Designing a minibinder against TsaE

The binder covers a surface of the tRNA threonylcarbamoyladenosine biosynthesis protein TsaE made of strands, loops and a short helical stretch, where hydrophobic and charged side chains lie close together. The helical, 94-residue binder meets it with its first and third helices. All structures and binding outcomes described here come from computation rather than measurement.

Target sequence: MNRHLATEADTLALGAALAQGLVPGMVIYLCGQLGAGKTTLARGVLRGLGYAGRVKSPTFALVELYKLSRLYLYHFDFYRFDDPHELRDAGLREYFNPDSVCLVEWPEKAAGLPAADMRILMQVAGTGRRVEIFTETEAGRSCLDRLKH

Starting binder sequence: MESVLNMDVDELDKAEEKIKEKFEKVFNGPPPESPEEEARVMEAILEDVERIAAAAEALGAASLGPESLSPEARHRRRVLRRMLRRLRRWRRRR

This is the structural model for those sequences.
Amino acid sequence: MNRHLATEADTLALGAALAQGLVPGMVIYLCGQLGAGKTTLARGVLRGLGYAGRVKSPTFALVELYKLSRLYLYHFDFYRFDDPHELRDAGLREYFNPDSVCLVEWPEKAAGLPAADMRILMQVAGTGRRVEIFTETEAGRSCLDRLKH
Amino acid sequence: MESVLNMDVDELDKAEEKIKEKFEKVFNGPPPESPEEEARVMEAILEDVERIAAAAEALGAASLGPESLSPEARHRRRVLRRMLRRLRRWRRRR
């Protein structure tokens, strides 16, 4: 899928629509340059799953947990990740489980992550954003098909 | 101080939230005025995190049932361990 997002509200709405196809166990990579709208998209997803609180990128904490009505959502940001031993010692593999959805910003900064069901590339495009969505699994394809209609 | 070893789940939750806020203010706020002030603040945070992590380990060892092993509790332990690792790395580089 390839789409132009003219405003921040369009990014939030895409996130909310994406949320409707998410199932526990899914891994979603959010890719793109700093300021491309990755965290805004994650906020849209969380709002679509019923979370009303503040959402900011967990660059320092590395991971934020959101307990939602039917699943756990873990939001990762590896932007400031600089210690490869932290993955091994922090037990990060446990976050990737059948009961959770994982949104991963800056996945290229970390080695040994599970393969994504869906990869979302966000790019600055003039005054707006361009989004491209790639799917790797049946769960990812099913989620994307629901988003398209 | 023996009170830290007797913390219940609610006291632990409040203490963890408080040190998380302190840590984020230092990390995301204006830089400290001097290396000496940075050291003082970071050492104080390190001491707090070490106390809370010890309390969390003691509470887990008390075997309070399945709730002590919830995804939230396991996540909290991992965050505390990560904070400790980063604070100790900062100390070694100083």
């Amino acid at each position: 899928m390839n789409r132009h997002l003219a405003t921040e509200a369009d990014t939030l709405a895409l996130g909310a629509a994406l949320a409707q196809g998410l199932v526990p166990g899914m891994v979603i990579y959010l890719c793109g340059q700093l300021g491309a709208g990755k965290t805004t998209l994650a906020r849209g997803v969380l709002r679509g799953l019923g979370y009303a609180g503040r959402v900011k990128s967990p660059t320092f904490a590395l991971v934020e947990l959101y307990k939602l009505s039917r699943l756990y959502l873990y939001h990762f940001d590896f932007y400031r990740f600089d210690d490869p031993h932290e993955l091994r010692d922090a037990g990060l593999r446990e976050y990737f489980n059948p009961d959770s959805v994982c949104l991963v910003e800056w996945p290229e900064k970390a080695a040994g992550l599970p393969a994504a069901d869906m990869r979302i590339l966000m790019q600055v495009a003039g005054t707006g954003r361009r989004v491209e969505i790639f799917t790797e699994t049946e769960a990812g394809r099913s989620c994307l098909d629901r988003l398209k209609h | 101080m023996e009170s830290v070893l007797n913390m219940d789940v609610d006291e632990l939750d409040k203490a963890e939230e408080k040190i998380k806020e302190k840590f984020e203010k230092v990390f995301n706020g204006p830089p400290p005025e001097s290396p000496e002030e940075e050291a003082r603040v970071m050492e104080a945070i390190l001491e707090d995190v070490e106390r809370i992590a010890a309390a969390a380990e003691a509470l887990g060892a008390a075997s309070l049932g399945p709730e002590s092993l919830s995804p939230e509790a396991r996540h909290r332990r991992r965050v505390l361990r990560r904070m400790l690792r980063r604070l100790r790395r900062w100390r070694r580089r100083r």

Every mutation is in the binder, and each mutant is built from and compared with the best design so far.

1. F23->V leaves predicted binding about the same. Like the phenylalanine it replaces in the first helix, valine rests against target F60, so this contact apparently does not require a ring. The starting design stays.

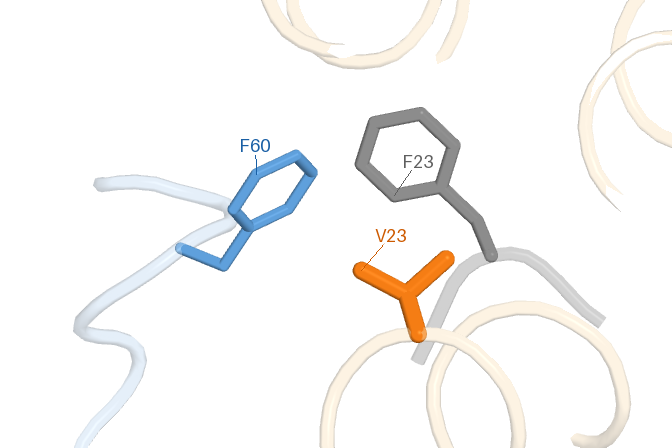
F23->V beside target F60, with the old side chain in gray, the new one in orange and target residues in blue. Dashes in these pictures mark polar contacts in a single prediction; some don't hold up in repeat predictions, and the text doesn't count them.

2. H75->K is predicted to weaken binding. In the third helix, histidine lies against target V63, L65 and Y95 and hydrogen bonds to Y95. The mutant has no reliable modelled placement. A compact polar ring probably suits this largely hydrophobic patch better than a flexible, charged chain. H75 stays.

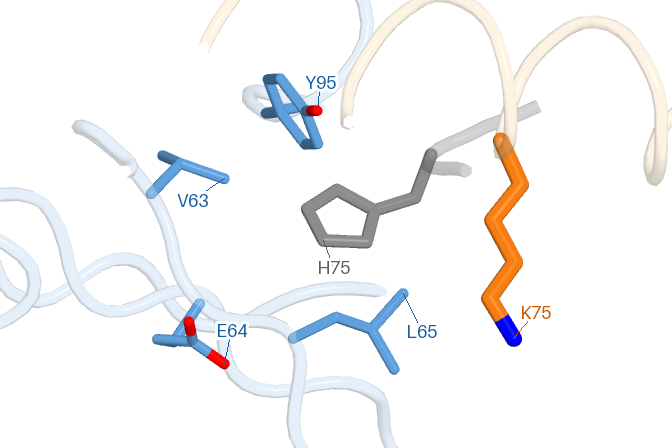
H75->K, laid onto the earlier design's pose, with target V63, E64, L65 and Y95.

3. With F23->L, P71->E and R85->I together, the binder is less likely to bind, by the model. The original residues touch target F60, Y72 and D89, respectively. The mutant's position on the target is uncertain, and no single mutation can be blamed. None is kept.

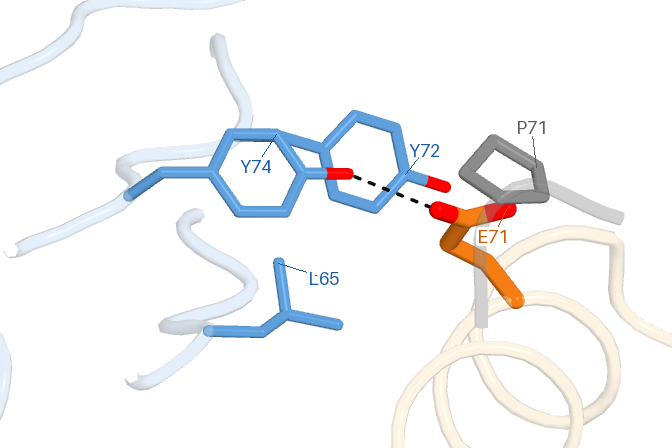
P71->E with target L65, Y72 and Y74.

4. R78->F improves the modelled interface. This third-helix arginine forms a salt bridge with target E94 and touches Y95. Phenylalanine gives up the bridge but settles among target L62, V63, A90, L92 and Y95. Covering this hydrophobic pocket appears to be worth more than the charge pair. F78 is carried forward.

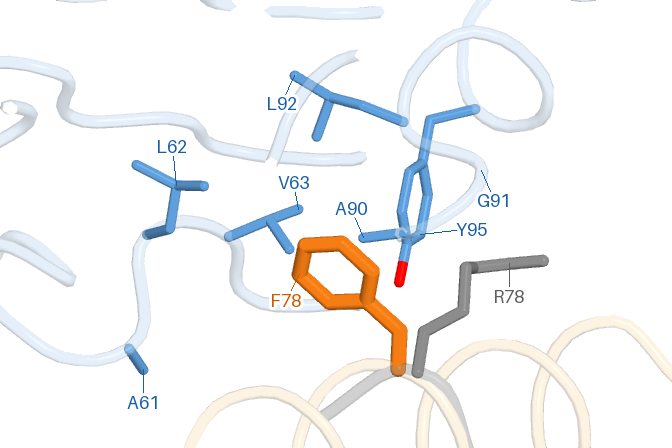
R78->F with target residues including L62, V63, A90, L92 and Y95.

5. The combination E24->Q, E33->K and E72->H is predicted to weaken binding. Q24 loses the salt bridge to target K56. H72 touches target L65 in place of glutamate's salt bridge to K67 and hydrogen bond to Y72. Loop position 33 makes no lasting contact either way. The lost charge pairs are a plausible cause, though neither is tested alone. The mutant is dropped.

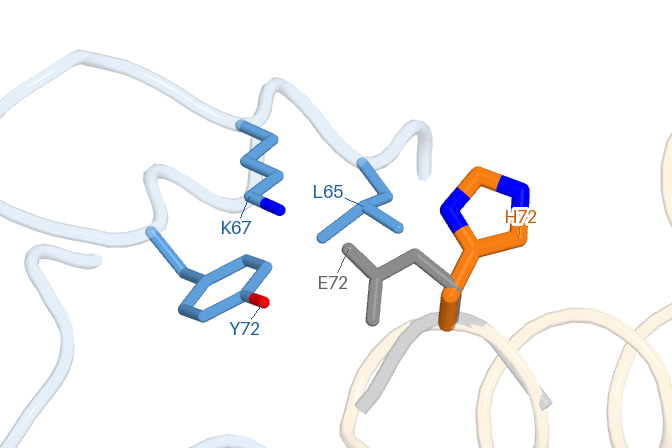
E72->H with target L65, K67 and Y72.

6. When E24->L, H75->V and R85->H are combined, the modelled interface deteriorates sharply. The mutations remove side chains that pair with target K56 and D89, along with the ring that hydrogen bonds to target Y95. No dependable pose emerges, so their separate costs are unknown, and all are discarded.

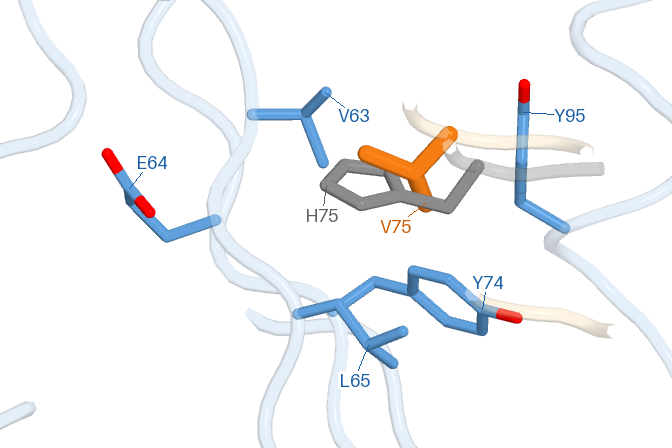
H75->V with target V63, E64, L65, Y74 and Y95.

7. F78->L makes the binder less likely to bind, by the model. Of the target pocket that phenylalanine occupies, leucine reaches only Y95. Hydrophobicity alone seems insufficient, and the broad ring is probably needed to span the site. F78 remains.

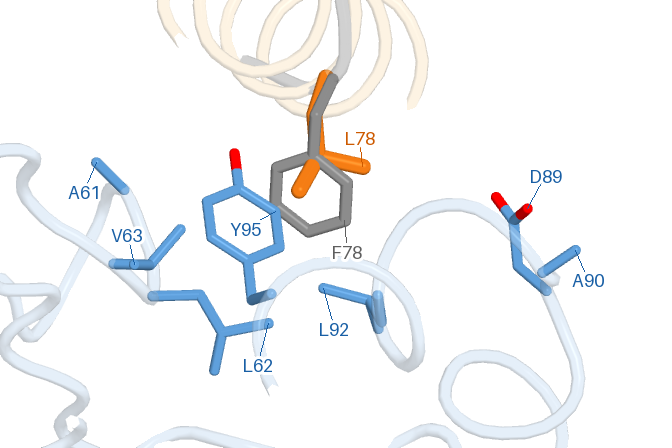
F78->L with target residues including L62, V63, A90, L92 and Y95.

8. R82->Q brings no real change in predicted binding. In the third helix, arginine hydrogen bonds to the backbone of target F60, touches L62 and forms a salt bridge with E86. Glutamine keeps only the L62 contact, while binder R86 gains a hydrogen bond to the backbone of target T59, perhaps compensating. The mutation is not adopted.

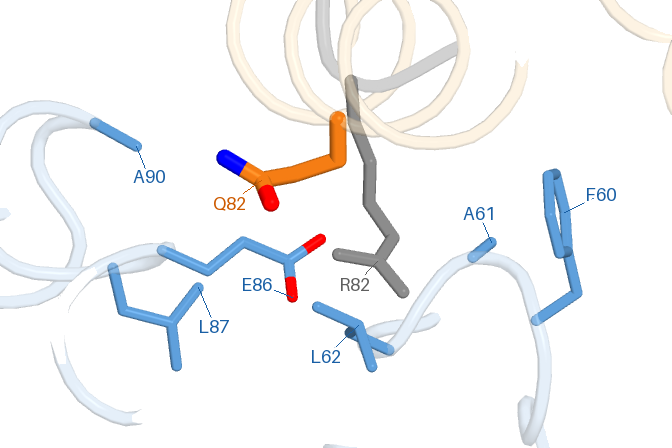
R82->Q with target residues including F60, L62 and E86.

9. R82->K is predicted to strengthen binding. Lysine preserves arginine's interactions and also lies against target F60 and A61, while binder R85 gains a salt bridge to target E86. The slimmer side chain may fit more closely along this loop. K82 joins the best design so far.

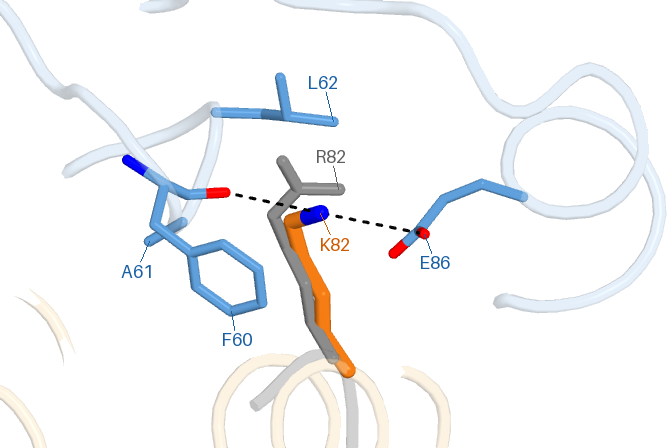
R82->K with target F60, A61, L62 and E86.

10. With the reversal F78->R, the modelled interface deteriorates. Arginine recovers its salt bridge to target E94 but loses the ring's contacts with V63 and L92. This agrees with mutant 4: filling the pocket seems to matter more than pairing with a charge at its edge. F78 is retained.

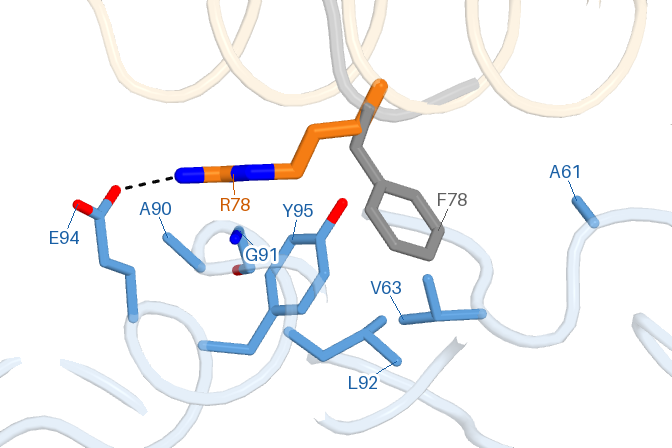
F78->R with target residues including V63, L92, E94 and Y95.

11. N28->G, K82->W and R85->Y together make the binder far more likely to bind, by the model. Tryptophan keeps the hydrogen bond to the backbone of target F60 and the contacts with A61 and L62, and extends to F81, P84 and L87. Tyrosine lies against target D82 and P84 and hydrogen bonds to D82. Both positions give up salt bridges to target E86. In the first helix, glycine loses asparagine's hydrogen bond to target R80 and only grazes F60. Broader aromatic packing is a likely explanation, but the credit belongs to the set, which is carried forward whole.

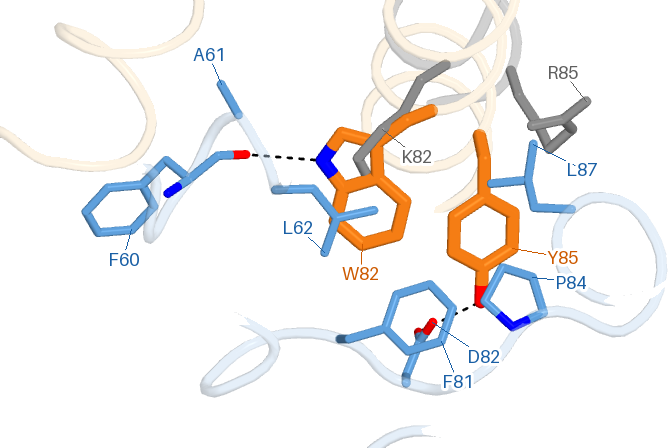
K82->W and R85->Y with target F60, A61, L62, F81, D82, P84 and L87.

12. Predicted binding holds steady with D13->A and R86->Q. Position 13 has no lasting target contact before or after. R86 merely brushes target R80, whereas glutamine hydrogen bonds to the backbone of target F60. Binder K20 meanwhile loses contact with target A61. The extra hydrogen bond brings no evident net gain, and neither mutation is kept.

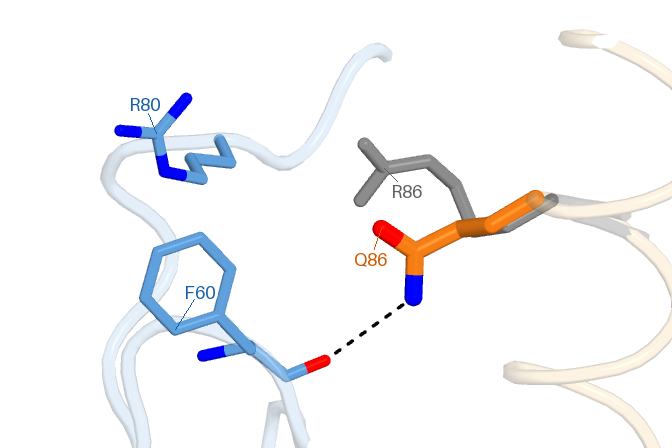
R86->Q with target F60 and R80.

13. F23->L, now on its own, is predicted to weaken binding. Leucine still touches target F60, but binder K20 and E24 lose contact with target A61, Y85 loses its hydrogen bond to target D82, and binder E17 comes near the like-charged target E64. Since valine was tolerated in the starting design, size alone is no explanation. Leucine's shape may shift the helix in this later design. F23 stays.

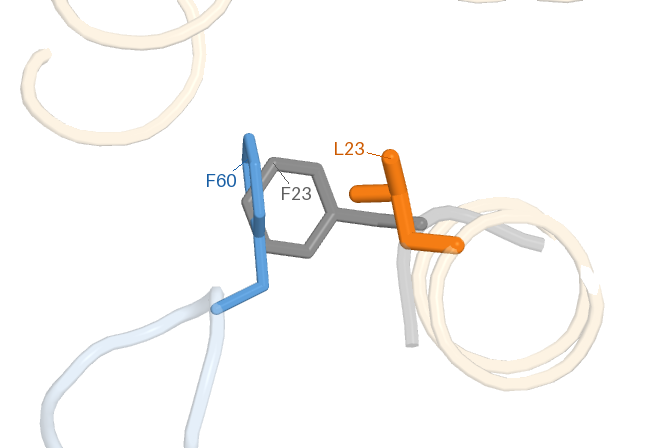
F23->L beside target F60, with the old binder laid onto the new pose.

14. With E24->Y, E72->H and R77->Y, the binder is much less likely to bind, by the model. The original side chains form salt bridges with target K56, K67 and E94, respectively, and the mutant cannot be placed with confidence. Rings may be poor partners for these charged sites, although the individual effects are unresolved. The mutant is set aside.

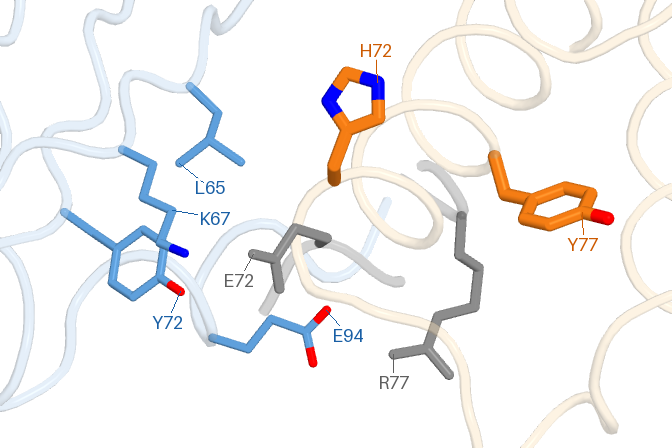
E72->H and R77->Y with target L65, K67, Y72 and E94.

15. The modelled interface improves with E16->Y in the first helix and I52->L in the second. Neither position contacts the target consistently, before or after. Binder R81 gains a hydrogen bond to the backbone of target A90, but the contacts do not show how the mutations bring about the improvement. Both are carried forward.

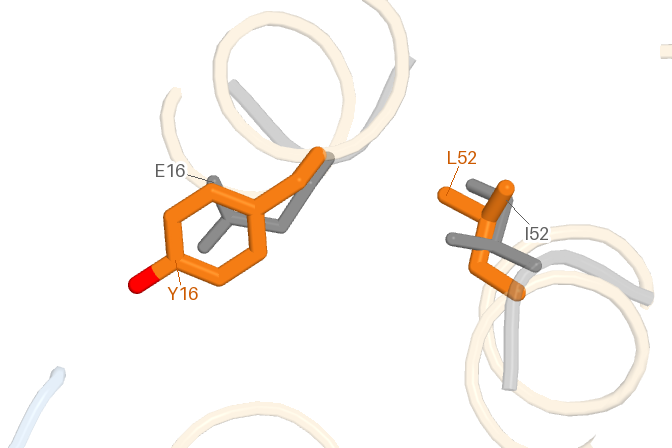
E16->Y and I52->L, with no target residue near enough to be drawn.

16. K20->A, E72->H and W82->R are together predicted to weaken binding greatly. Alanine loses lysine's salt bridge to target E64 and its contact with A61. H72 again trades target K67 and Y72 for L65. R82 hydrogen bonds to the target backbone and pairs with E86, but lacks tryptophan's packing against A61 and F81. Any of these losses could contribute, and the best design so far stands.

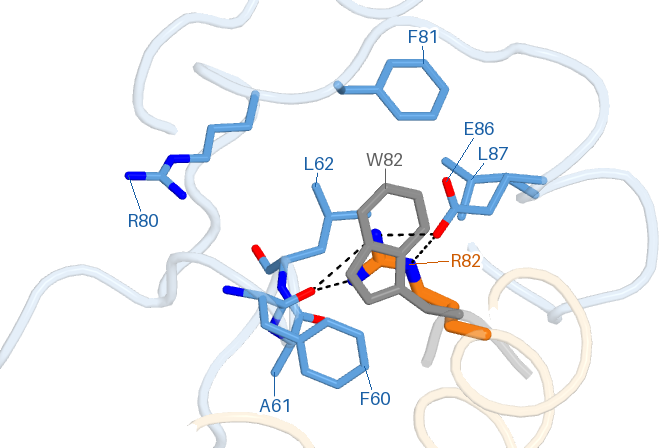
W82->R with target residues including F60, A61, L62, F81, E86 and L87.

17. F78->I causes the modelled interface to deteriorate severely. Isoleucine touches target L92, E94 and Y95 but leaves L62, V63, A90 and G91. Binder F23 also loses target F60, and R81 its hydrogen bond to target A90. Like leucine, this aliphatic side chain seems unable to span the pocket. F78 is kept.

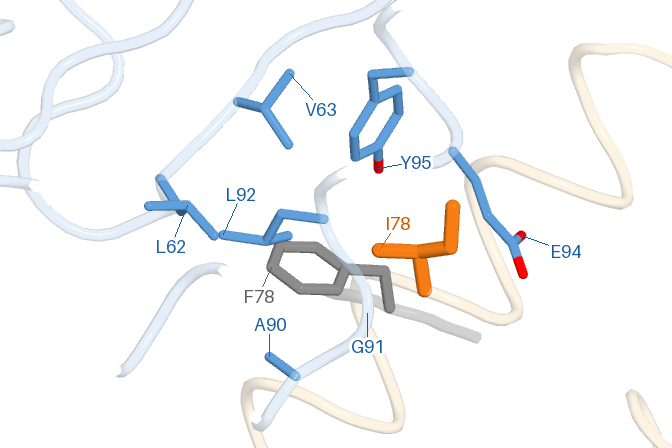
F78->I with target L62, V63, A90, G91, L92, E94 and Y95.

The best design overall is mutant 15, which differs from the start by E16->Y, N28->G, I52->L, R78->F, R82->W and R85->Y. By the model, it is far more likely to bind than the starting design, and its interface is predicted with confidence.

Final binder sequence: MESVLNMDVDELDKAYEKIKEKFEKVFGGPPPESPEEEARVMEAILEDVERLAAAAEALGAASLGPESLSPEARHRRFVLRWMLYRLRRWRRRR

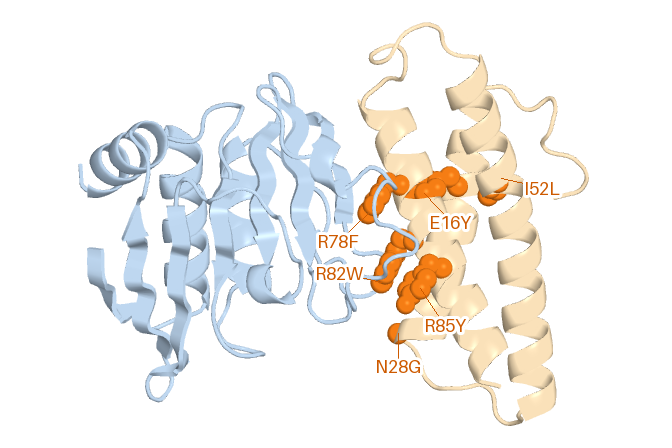
The final complex, with the target in pale blue, the binder in pale orange and side chains that differ from the start as orange spheres.

Against TsaE, the predictions favor an aromatic core on the binder's third helix. The clearest preference is for phenylalanine at position 78, in the target pocket of L62, V63, A90, L92 and Y95, where arginine, leucine and isoleucine all fare worse. Beside it, histidine at 75 combines packing with a hydrogen bond to target Y95, and lysine is disfavored. Tryptophan at 82 reaches target L62, F81 and L87, and tyrosine at 85 meets target D82 and P84, though their benefit is seen only jointly and with G28. On the first helix, F23 and F27 cover target F60, and leucine at 23 is best avoided.

Around this core, the predictions favor complementary charges: binder K20 with target E64, E24 with K56, and E72 with K67. Every mutant that removes one of these pairs is predicted to bind more weakly, but each carries other mutations too. Binder R74 and R89 add salt bridges to target E94 and D82, though neither position was varied. The overall pattern favors rings on the hydrophobic patches and charged partners at the rim, without giving up pocket packing to gain a salt bridge.